The target is a DUF4219 domain-containing protein from the Culex pipiens complex.

Target sequence: MADPKTGITRLNEANWSTWKLRMEALLDTEELWDVIEEEVPAAEQQDAVWTRKDRKARGHLIVALEDSQLRHIKGKVHARDIFGALKAHHEQAMRSVRVSLLKKMRGDGNPIPTKAN

Starting minibinder: SYEDILVALVAPGRRLLKKYAEESKESGDVEALLDEKVQQFVASARENGAELSEEDAEAFRESLQEYAAAGGKVSKQDVMFRFLRRFLANRAQ

Predicted complex (target, then binder):
């Protein structure tokens, strides 16, 4: 079910691609995306501004997860690490599906169908 | 690309196959449950850049019924790959 405030359906095993795009847009619009993209500063360089942004980004990420996804972010503190763990899990799962799908469709002698690009 | 779209539909489809098979055992209105799951799949496909025809939606409805009737004798992934092959064949004419 989509959160009425953000329009982002909580992340599950079925919706990574859509969730990622909408979460990136949300964090970018909130001027928080830099805490995901940039390396986490050393502790002595984590000023109040950075810390507030990190906590806000972390909040957006966590509330947008179905409970089943919490195991992937166990022990991750900063927003960059949380996003990275979710990305690693879901993108590996999608790569595995792609390999299986292409083997099945090409291995049966069927041509790959017309594509948009 | 079509490959990206197909890959993106496998997990949503598998989730709905599982949910329908589980829920149909307890449902008093199987046709309404089928309609619900088909519409959820159509919505998920649209979010991933795929507009399903009425024929595609009917094929997925058949996939839900097939999986639920199989009693574990076919895998969700095989059912989805078969559906996706039909989906692609319809685009190729």
């Amino acid at each position: 079910m989509a959160d009425p405030k953000t329009g982002i359906t909580r992340l599950n095993e079925a919706n990574w691609s859509t969730w990622k795009l909408r979460m990136e847009a949300l964090l970018d619009t909130e001027e928080l995306w830099d805490v995901i993209e940039e390396e986490v500063p050393a502790a002595e360089q984590q000023d109040a501004v950075w810390t507030r942004k990190d906590r806000k980004a972390r909040g957006h990420l966590i509330v947008a997860l179905e409970d089943s996804q919490l195991r992937h972010i166990k022990g991750k503190v900063h927003a960059r690490d949380i996003f990275g763990a979710l990305k690693a899990h879901h993108e590996q799962a999608m790569r595995s599906v792609r390999v299986s799908l292409l083997k099945k469709m090409r291995g049966d002698g069927n041509p790959i169908p017309t594509k948009a690009n | 690309s079509y490959e990206d779209i197909l890959v993106a539909l496998v997990a949503p489809g598998r989730r709905l196959l599982k949910k329908y098979a589980e829920e149909s055992k307890e449902s008093g209105d199987v046709e309404a449950l089928l309609d619900e799951k088909v519409q959820q799949f159509v919505a998920s496909a649209r979010e991933n850049g795929a507009e399903l025809s009425e024929e595609d939606a009917e094929a997925f409805r058949e996939s839900l019924q097939e999986y639920a009737a199989a009693g574990g004798k076919v895998s969700k992934q095989d059912v989805m790959f078969r559906f996706l092959r039909r989906f692609l064949a319809n685009r190729a004419q």

Every structure and binding outcome here is a computer prediction, not a measurement.

As a variant of the starting design, F81M was predicted to be a much weaker binder. F81, on the binder's fourth helix, had rested against the target's S100, L101 and K104. With methionine there, no reliable binding arrangement emerged, suggesting that a flexible chain could not stand in for the broad, rigid ring. The starting design remained the current lead.

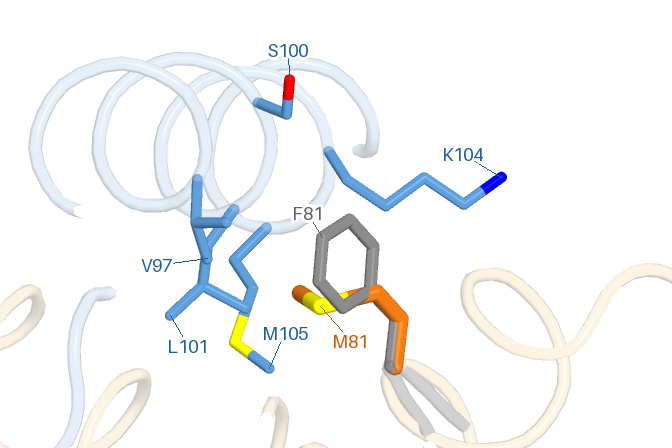
F81M laid onto the starting design's pose, with the old side chain in gray, the new one in orange, and target residues including S100, L101 and K104 in blue. Each close-up shows one of several predicted models, with close polar atoms joined by dashes; the discussion ignores those that don't recur across predictions.

Y2D and A11L, both in the first helix, were expected to leave the binder gripping the target more tightly. A11 had only grazed target E13 and A14, whereas leucine reached the hydrophobic side chain of target V97. Position 2 gave up its contact with target K115, and binder V7 lost touch with target M94. The new hydrophobic packing is a plausible source of the gain, though neither substitution was tested alone. This design became the current lead.

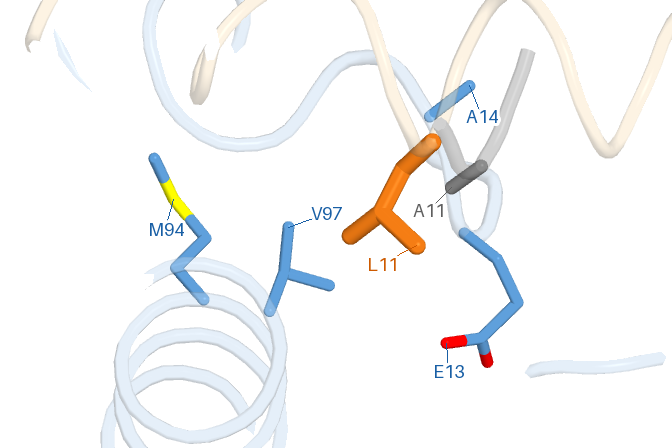
A11L near target E13, A14, M94 and V97.

Once the binder acquired R15Y, the modelled complex was more stable. This first-helix arginine had lain against target N12 and A14 and formed a salt bridge with target E66. Tyrosine kept the packing and replaced the salt bridge with a hydrogen bond. Elsewhere, binder L11 reached target A93 and M94, and binder Q77 hydrogen-bonded to target S100. A stiff ring with a polar tip may suit these target loops better than a mobile charged chain. R15Y joined the current lead.

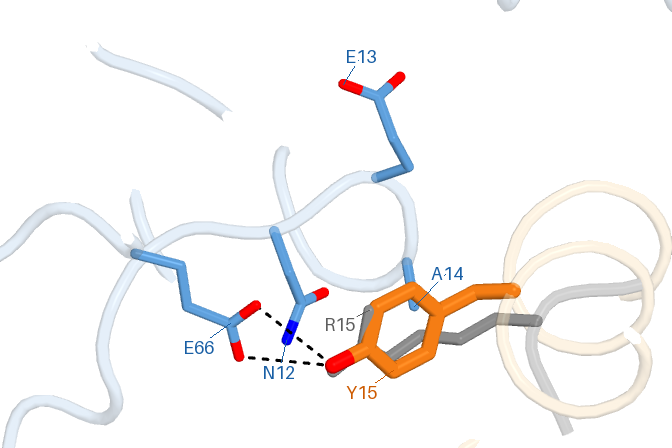
R15Y beside target N12, E13, A14 and E66.

Applied to the current lead, E3D and D4E made little difference to predicted binding. Both acidic residues had formed salt bridges with target R98. The longer E4 kept its bridge, while the shorter D3 lost both its bridge and its snug contact with target L102. One well-placed acid may be enough here. The pair was not kept.

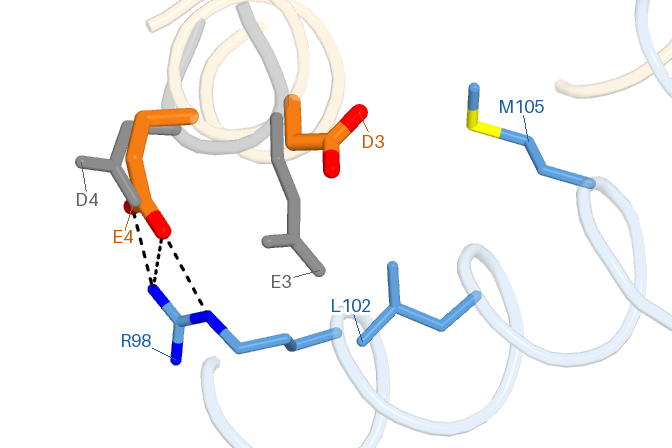
E3D and D4E with target R98, L102 and M105.

With D4N, L11V, P12Y and A92Y in place, the binder was predicted to bind much worse. Neutral N4 offered target R98 a hydrogen bond in place of a salt bridge, and the shorter V11 kept target V97 but lost A93 and M94. Binder Y15 also lost its hydrogen bond to target E66. Y12 sat against target A14 as proline had, and Y92 found target K115. The losses probably outweighed the added packing, and the design was dropped.

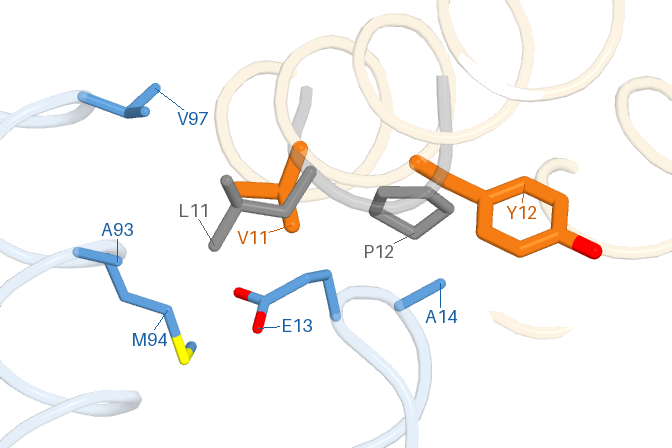
L11V and P12Y near target A14, A93, M94 and V97.

With L11I and Y15W adopted, the target was expected to be held about as tightly as before. Isoleucine retained target M94 and V97 but not A93. Tryptophan lost the hydrogen bond to target E66 while spreading across N12, E13 and A14, so extra ring surface may have compensated. The current lead stayed as it was.

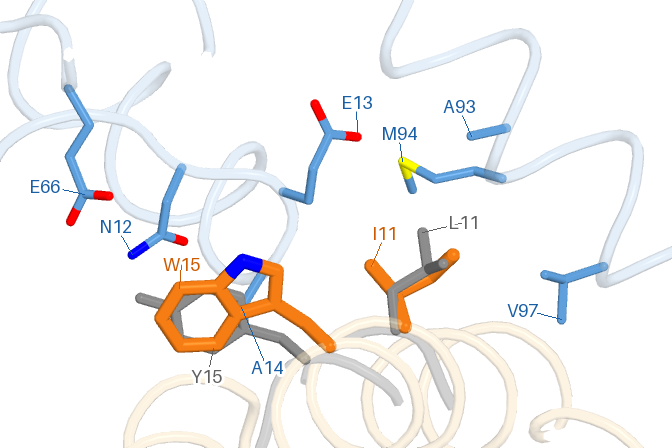
L11I and Y15W among target N12, E13, A14, E66, M94 and V97.

The variant carrying E47Q and F81E was a weaker predicted binder than the current lead. Position 47, on the second helix, only brushed target T18 either way. Glutamate at 81 kept contact with target K104 but lost S100, L101 and I112, and the binder shifted on the target. Putting a charge on this partly hydrophobic patch was the likelier problem. Neither substitution was retained.

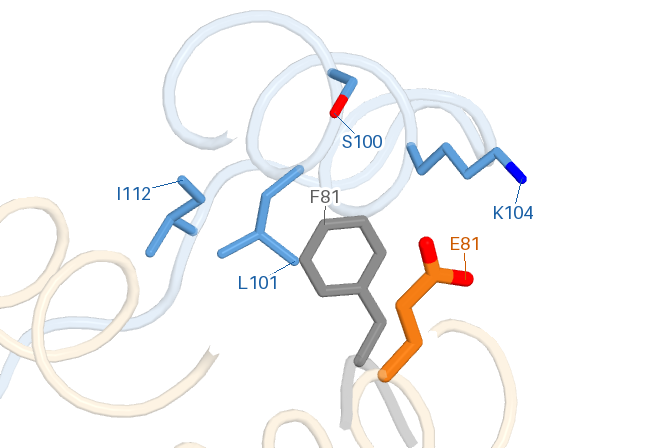
F81E facing target S100, L101, K104 and I112.

V7S and L11M probably left the binder attached less tightly, according to the prediction. V7 had leaned on target R98, which the small, polar serine scarcely reached. Methionine at 11 kept target V97 but lost A93 and M94. Both changes thinned the first helix's packing against the target helix, so either could have contributed. The design was set aside.

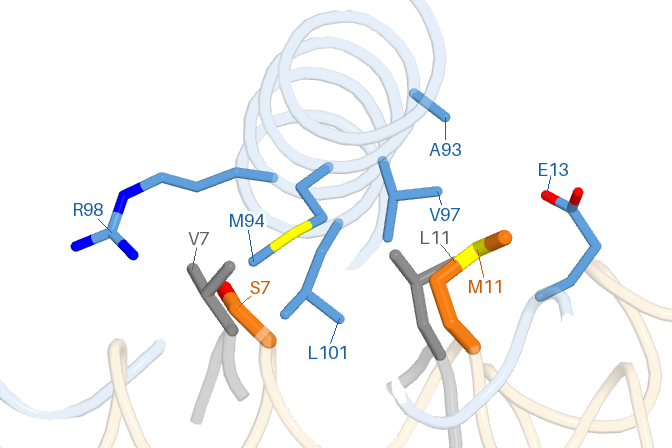
V7S and L11M along target A93, M94, V97, R98 and L101.

When the binder acquired F81L alone, the computed complex became less stable. Leucine touched target K104 and M105 but gave up S100, L101 and I112. The binder shifted, and its Q77 lost the hydrogen bond to target S100. Taken with the methionine result, this suggests that the site needs phenylalanine's size and flat shape as well as its hydrophobicity. F81 stayed.

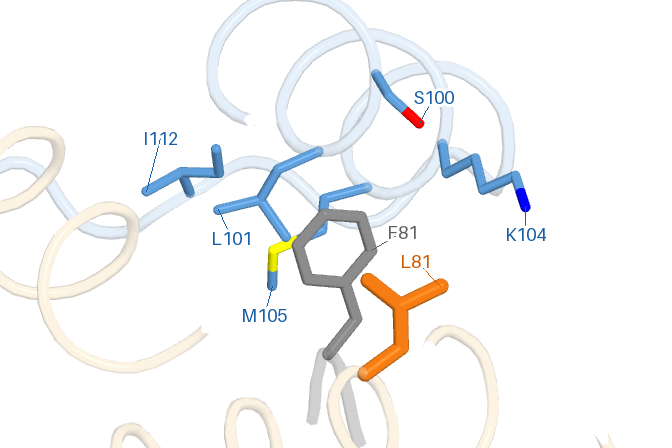
F81L against target S100, L101, K104, M105 and I112.

Together, E3T, V7Y, Y15S and R85I strongly disfavored predicted binding. They removed an acid paired with target R98, put a bulky ring where valine had met that same arginine, stripped the ring from position 15, and replaced an arginine that had hydrogen-bonded to the backbone of target N110. No dependable pose was found, so the damage cannot be assigned to any one change. All were discarded.

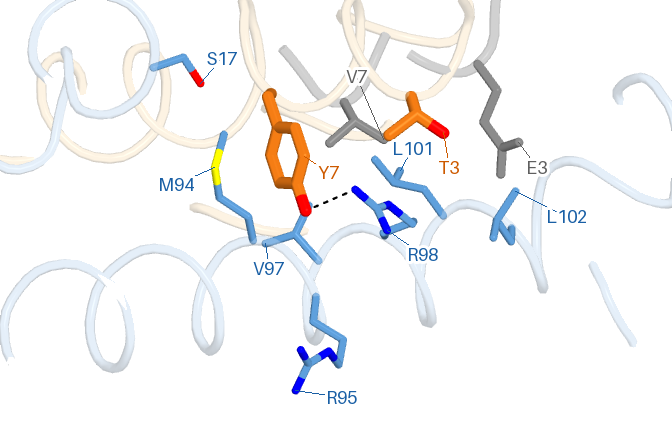
V7Y and E3T near target M94, V97, R98, L101 and L102.

Carrying L6Y, F81Y, L88M and A92L, the binder was expected to bind far worse. Y81 kept phenylalanine's partners, and the other new side chains all added contacts: Y6 with target M105, M88 with K115 and L92 with P113. Binder E3 lost its salt bridge to target R98, and binder L11 lost target A93, but the contacts do not readily explain so large a drop. The current lead was unchanged.

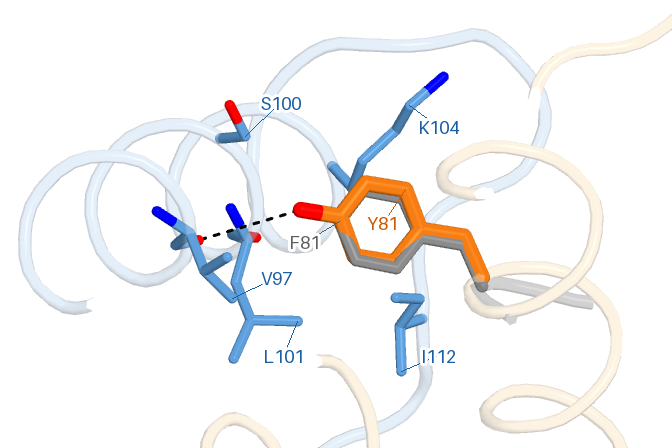
F81Y with target V97, S100, L101, K104 and I112.

After L6F and Y15D, the target was predicted to be held much more weakly. F6 met target L101 just as leucine had. D15 hardly reached target N12 and E13, and lost the packing on A14 and the hydrogen bond to E66. It also brought a negative charge to a patch containing two glutamates, making it the likelier culprit. A new salt bridge from binder K19 to target E66 did not rescue the design, which was dropped.

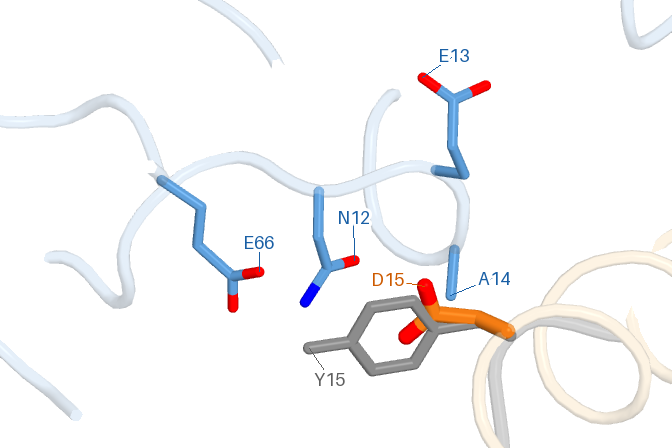
Y15D near target N12, E13, A14 and E66.

As a variant of the current lead, the design with P12A, R14K, S44H and S53T was a stronger predicted binder. A12 made less contact with target A14 than proline had, H44 just reached that residue, K14 skimmed target V97 as arginine had, and T53 lay in a loop with no lasting target contact. Binder V7 gained target V97, while binder L11 lost A93. These small changes do not explain the gain. Replacing a proline within the first helix may have steadied it, but that was not tested separately. All four substitutions entered the current lead.

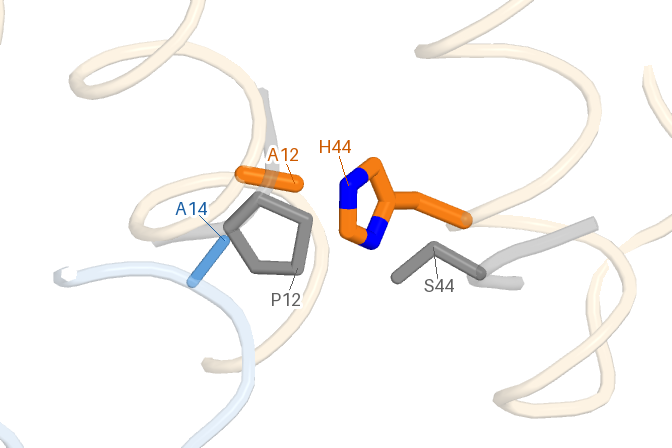
P12A and S44H around target A14.

L11I, Y15F, E47K and G49Y were expected to loosen the binder's hold. I11 kept target V97 but lost M94. F15 covered target N12, E13 and A14 but, lacking a hydroxyl, could not hydrogen-bond to E66. Neither K47 nor Y49 made a consistent target contact. Isoleucine had been tolerated alongside tryptophan, so the smaller ring without a polar tip may have mattered, although the outer substitutions could have too. None was kept.

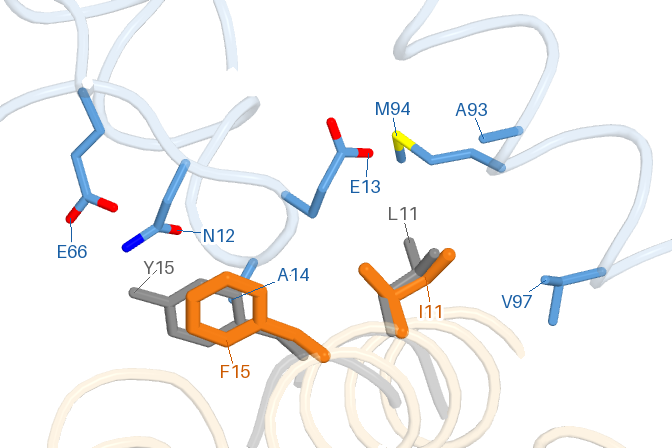
Y15F and L11I near target N12, E13, A14, E66, M94 and V97.

Once the binder acquired Y15S and E47N, the predicted complex was far less stable. Position 47 stayed at the fringe, near target T18. Serine at 15 barely reached target E13 and lost tyrosine's contacts with N12, A14 and E66. Its hydroxyl was presumably of little use without a ring to carry it outward and cover the surface. The current lead stood.

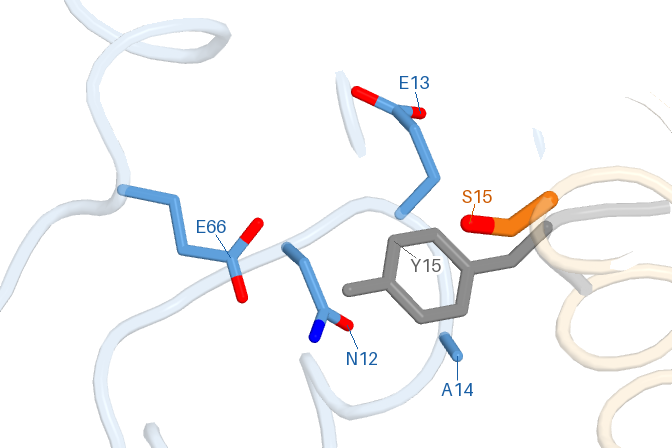
Y15S facing target N12, E13, A14 and E66.

Applied to the current lead, L11F, H44S, K76A and V79I disfavored modelled binding. F11 added target A93 to leucine's partners, M94 and V97. S44 lost histidine's light touch on target A14, and positions 76 and 79 had no steady contact before or after. Binder Q77 lost its hydrogen bond to target S100. The cause is unclear, but extra contact at position 11 did not ensure a better result, and the design was not adopted.

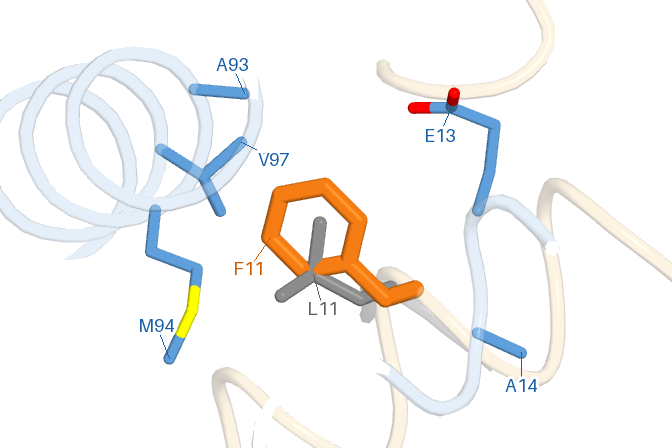
L11F beside target A93, M94 and V97.

With L84I and L88M in the fourth helix, the binder was predicted to bind about the same. Position 84 remained in only light contact with target L101. M88 kept target P113 and added M105, while binder Q77 lost its hydrogen bond to target S100. This edge of the interface seems to tolerate modest hydrophobic swaps. Both leucines stayed.

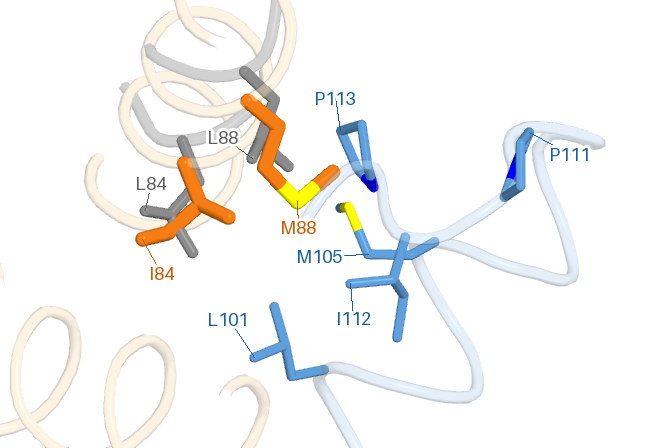
L88M and L84I near target L101, M105 and P113.

With E3K, V10A, Y15R and F87Y adopted, the target was expected to be held far more weakly. E3K placed a positive charge where an acid had paired with target R98, V10A shortened a side chain resting on target V97, and Y15R undid an earlier gain. F87 had only grazed target A116. Charge repulsion and lost packing are both plausible causes, but there was no trustworthy pose in which to check them. The design was discarded.

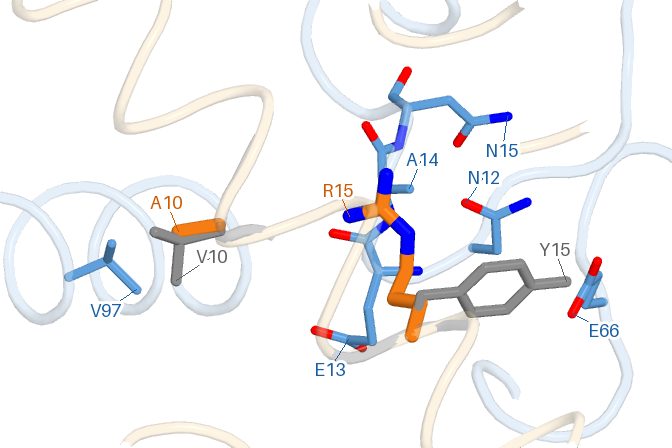
Y15R and V10A laid onto the current lead's pose, near target N12, A14, E66 and V97.

The variant with Y15R, Y20F, K76A and Q77L was a weaker predicted binder. Arginine restored the salt bridge to target E66 and still touched N12, but lost A14. L77 could not make glutamine's hydrogen bond to target S100, and positions 20 and 76 had no steady target contact. Binder L11 also lost target M94, and binder L88 lost P113. The result agreed with the earlier preference for tyrosine at 15, without isolating it. The current lead was retained.

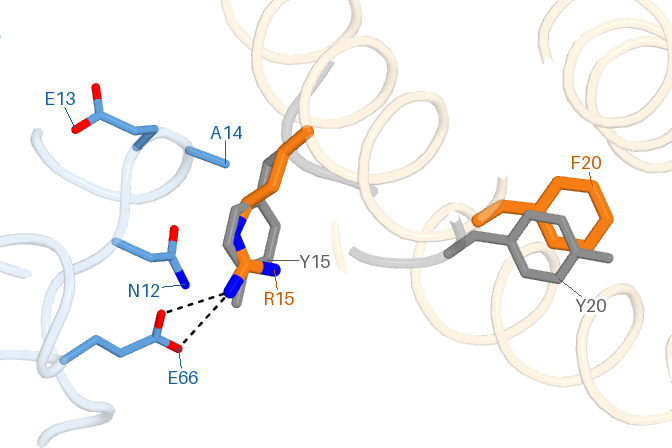
Y15R and Y20F, with target N12, E13, A14 and E66.

The best design overall carried Y2D, A11L, P12A, R14K, R15Y, S44H and S53T. It had a confidently modelled interface and was predicted to bind far better than the starting design.

Final sequence: SDEDILVALVLAGKYLLKKYAEESKESGDVEALLDEKVQQFVAHARENGAELTEEDAEAFRESLQEYAAAGGKVSKQDVMFRFLRRFLANRAQ

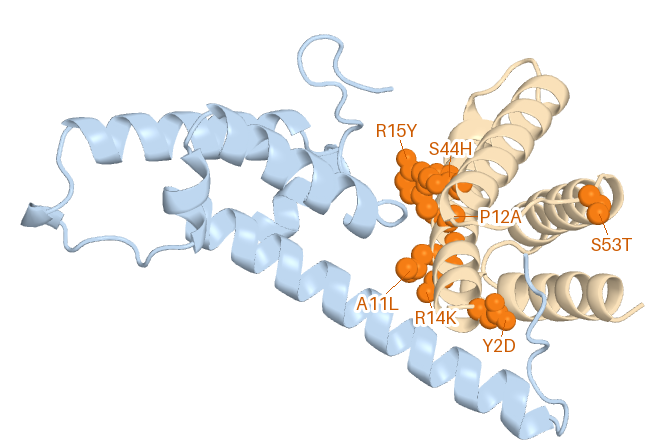
The final complex, with the target in pale blue, the binder in pale orange and the side chains that differ from the start as orange spheres.

For this target, the predictions favor a binder that presents two aromatic rings with hydrophobic packing between them. Position 81 wants phenylalanine against target S100, L101, K104 and M105, where methionine and leucine each did worse. Position 15 wants tyrosine, covering target N12 and A14 and hydrogen-bonding to E66. Tryptophan held even in one combination, whereas designs with serine, aspartate, phenylalanine or arginine there fell behind.

Between the rings, the predictions favor medium-sized hydrophobic side chains on the first helix: L11 on target M94 and V97, valines at 7 and 10 beside V97, and L6 on L101. Acids at 3 and 4 complement target R98 and appear to allow some variation in length. Binder Q77 and L88 add supporting contacts with target S100 and P113. The changes to avoid are removing either ring, shrinking the hydrophobic side chains and taking negative charge away from target R98, though the last two were tested only in combinations. Added bulk often made new contacts without improving predicted binding.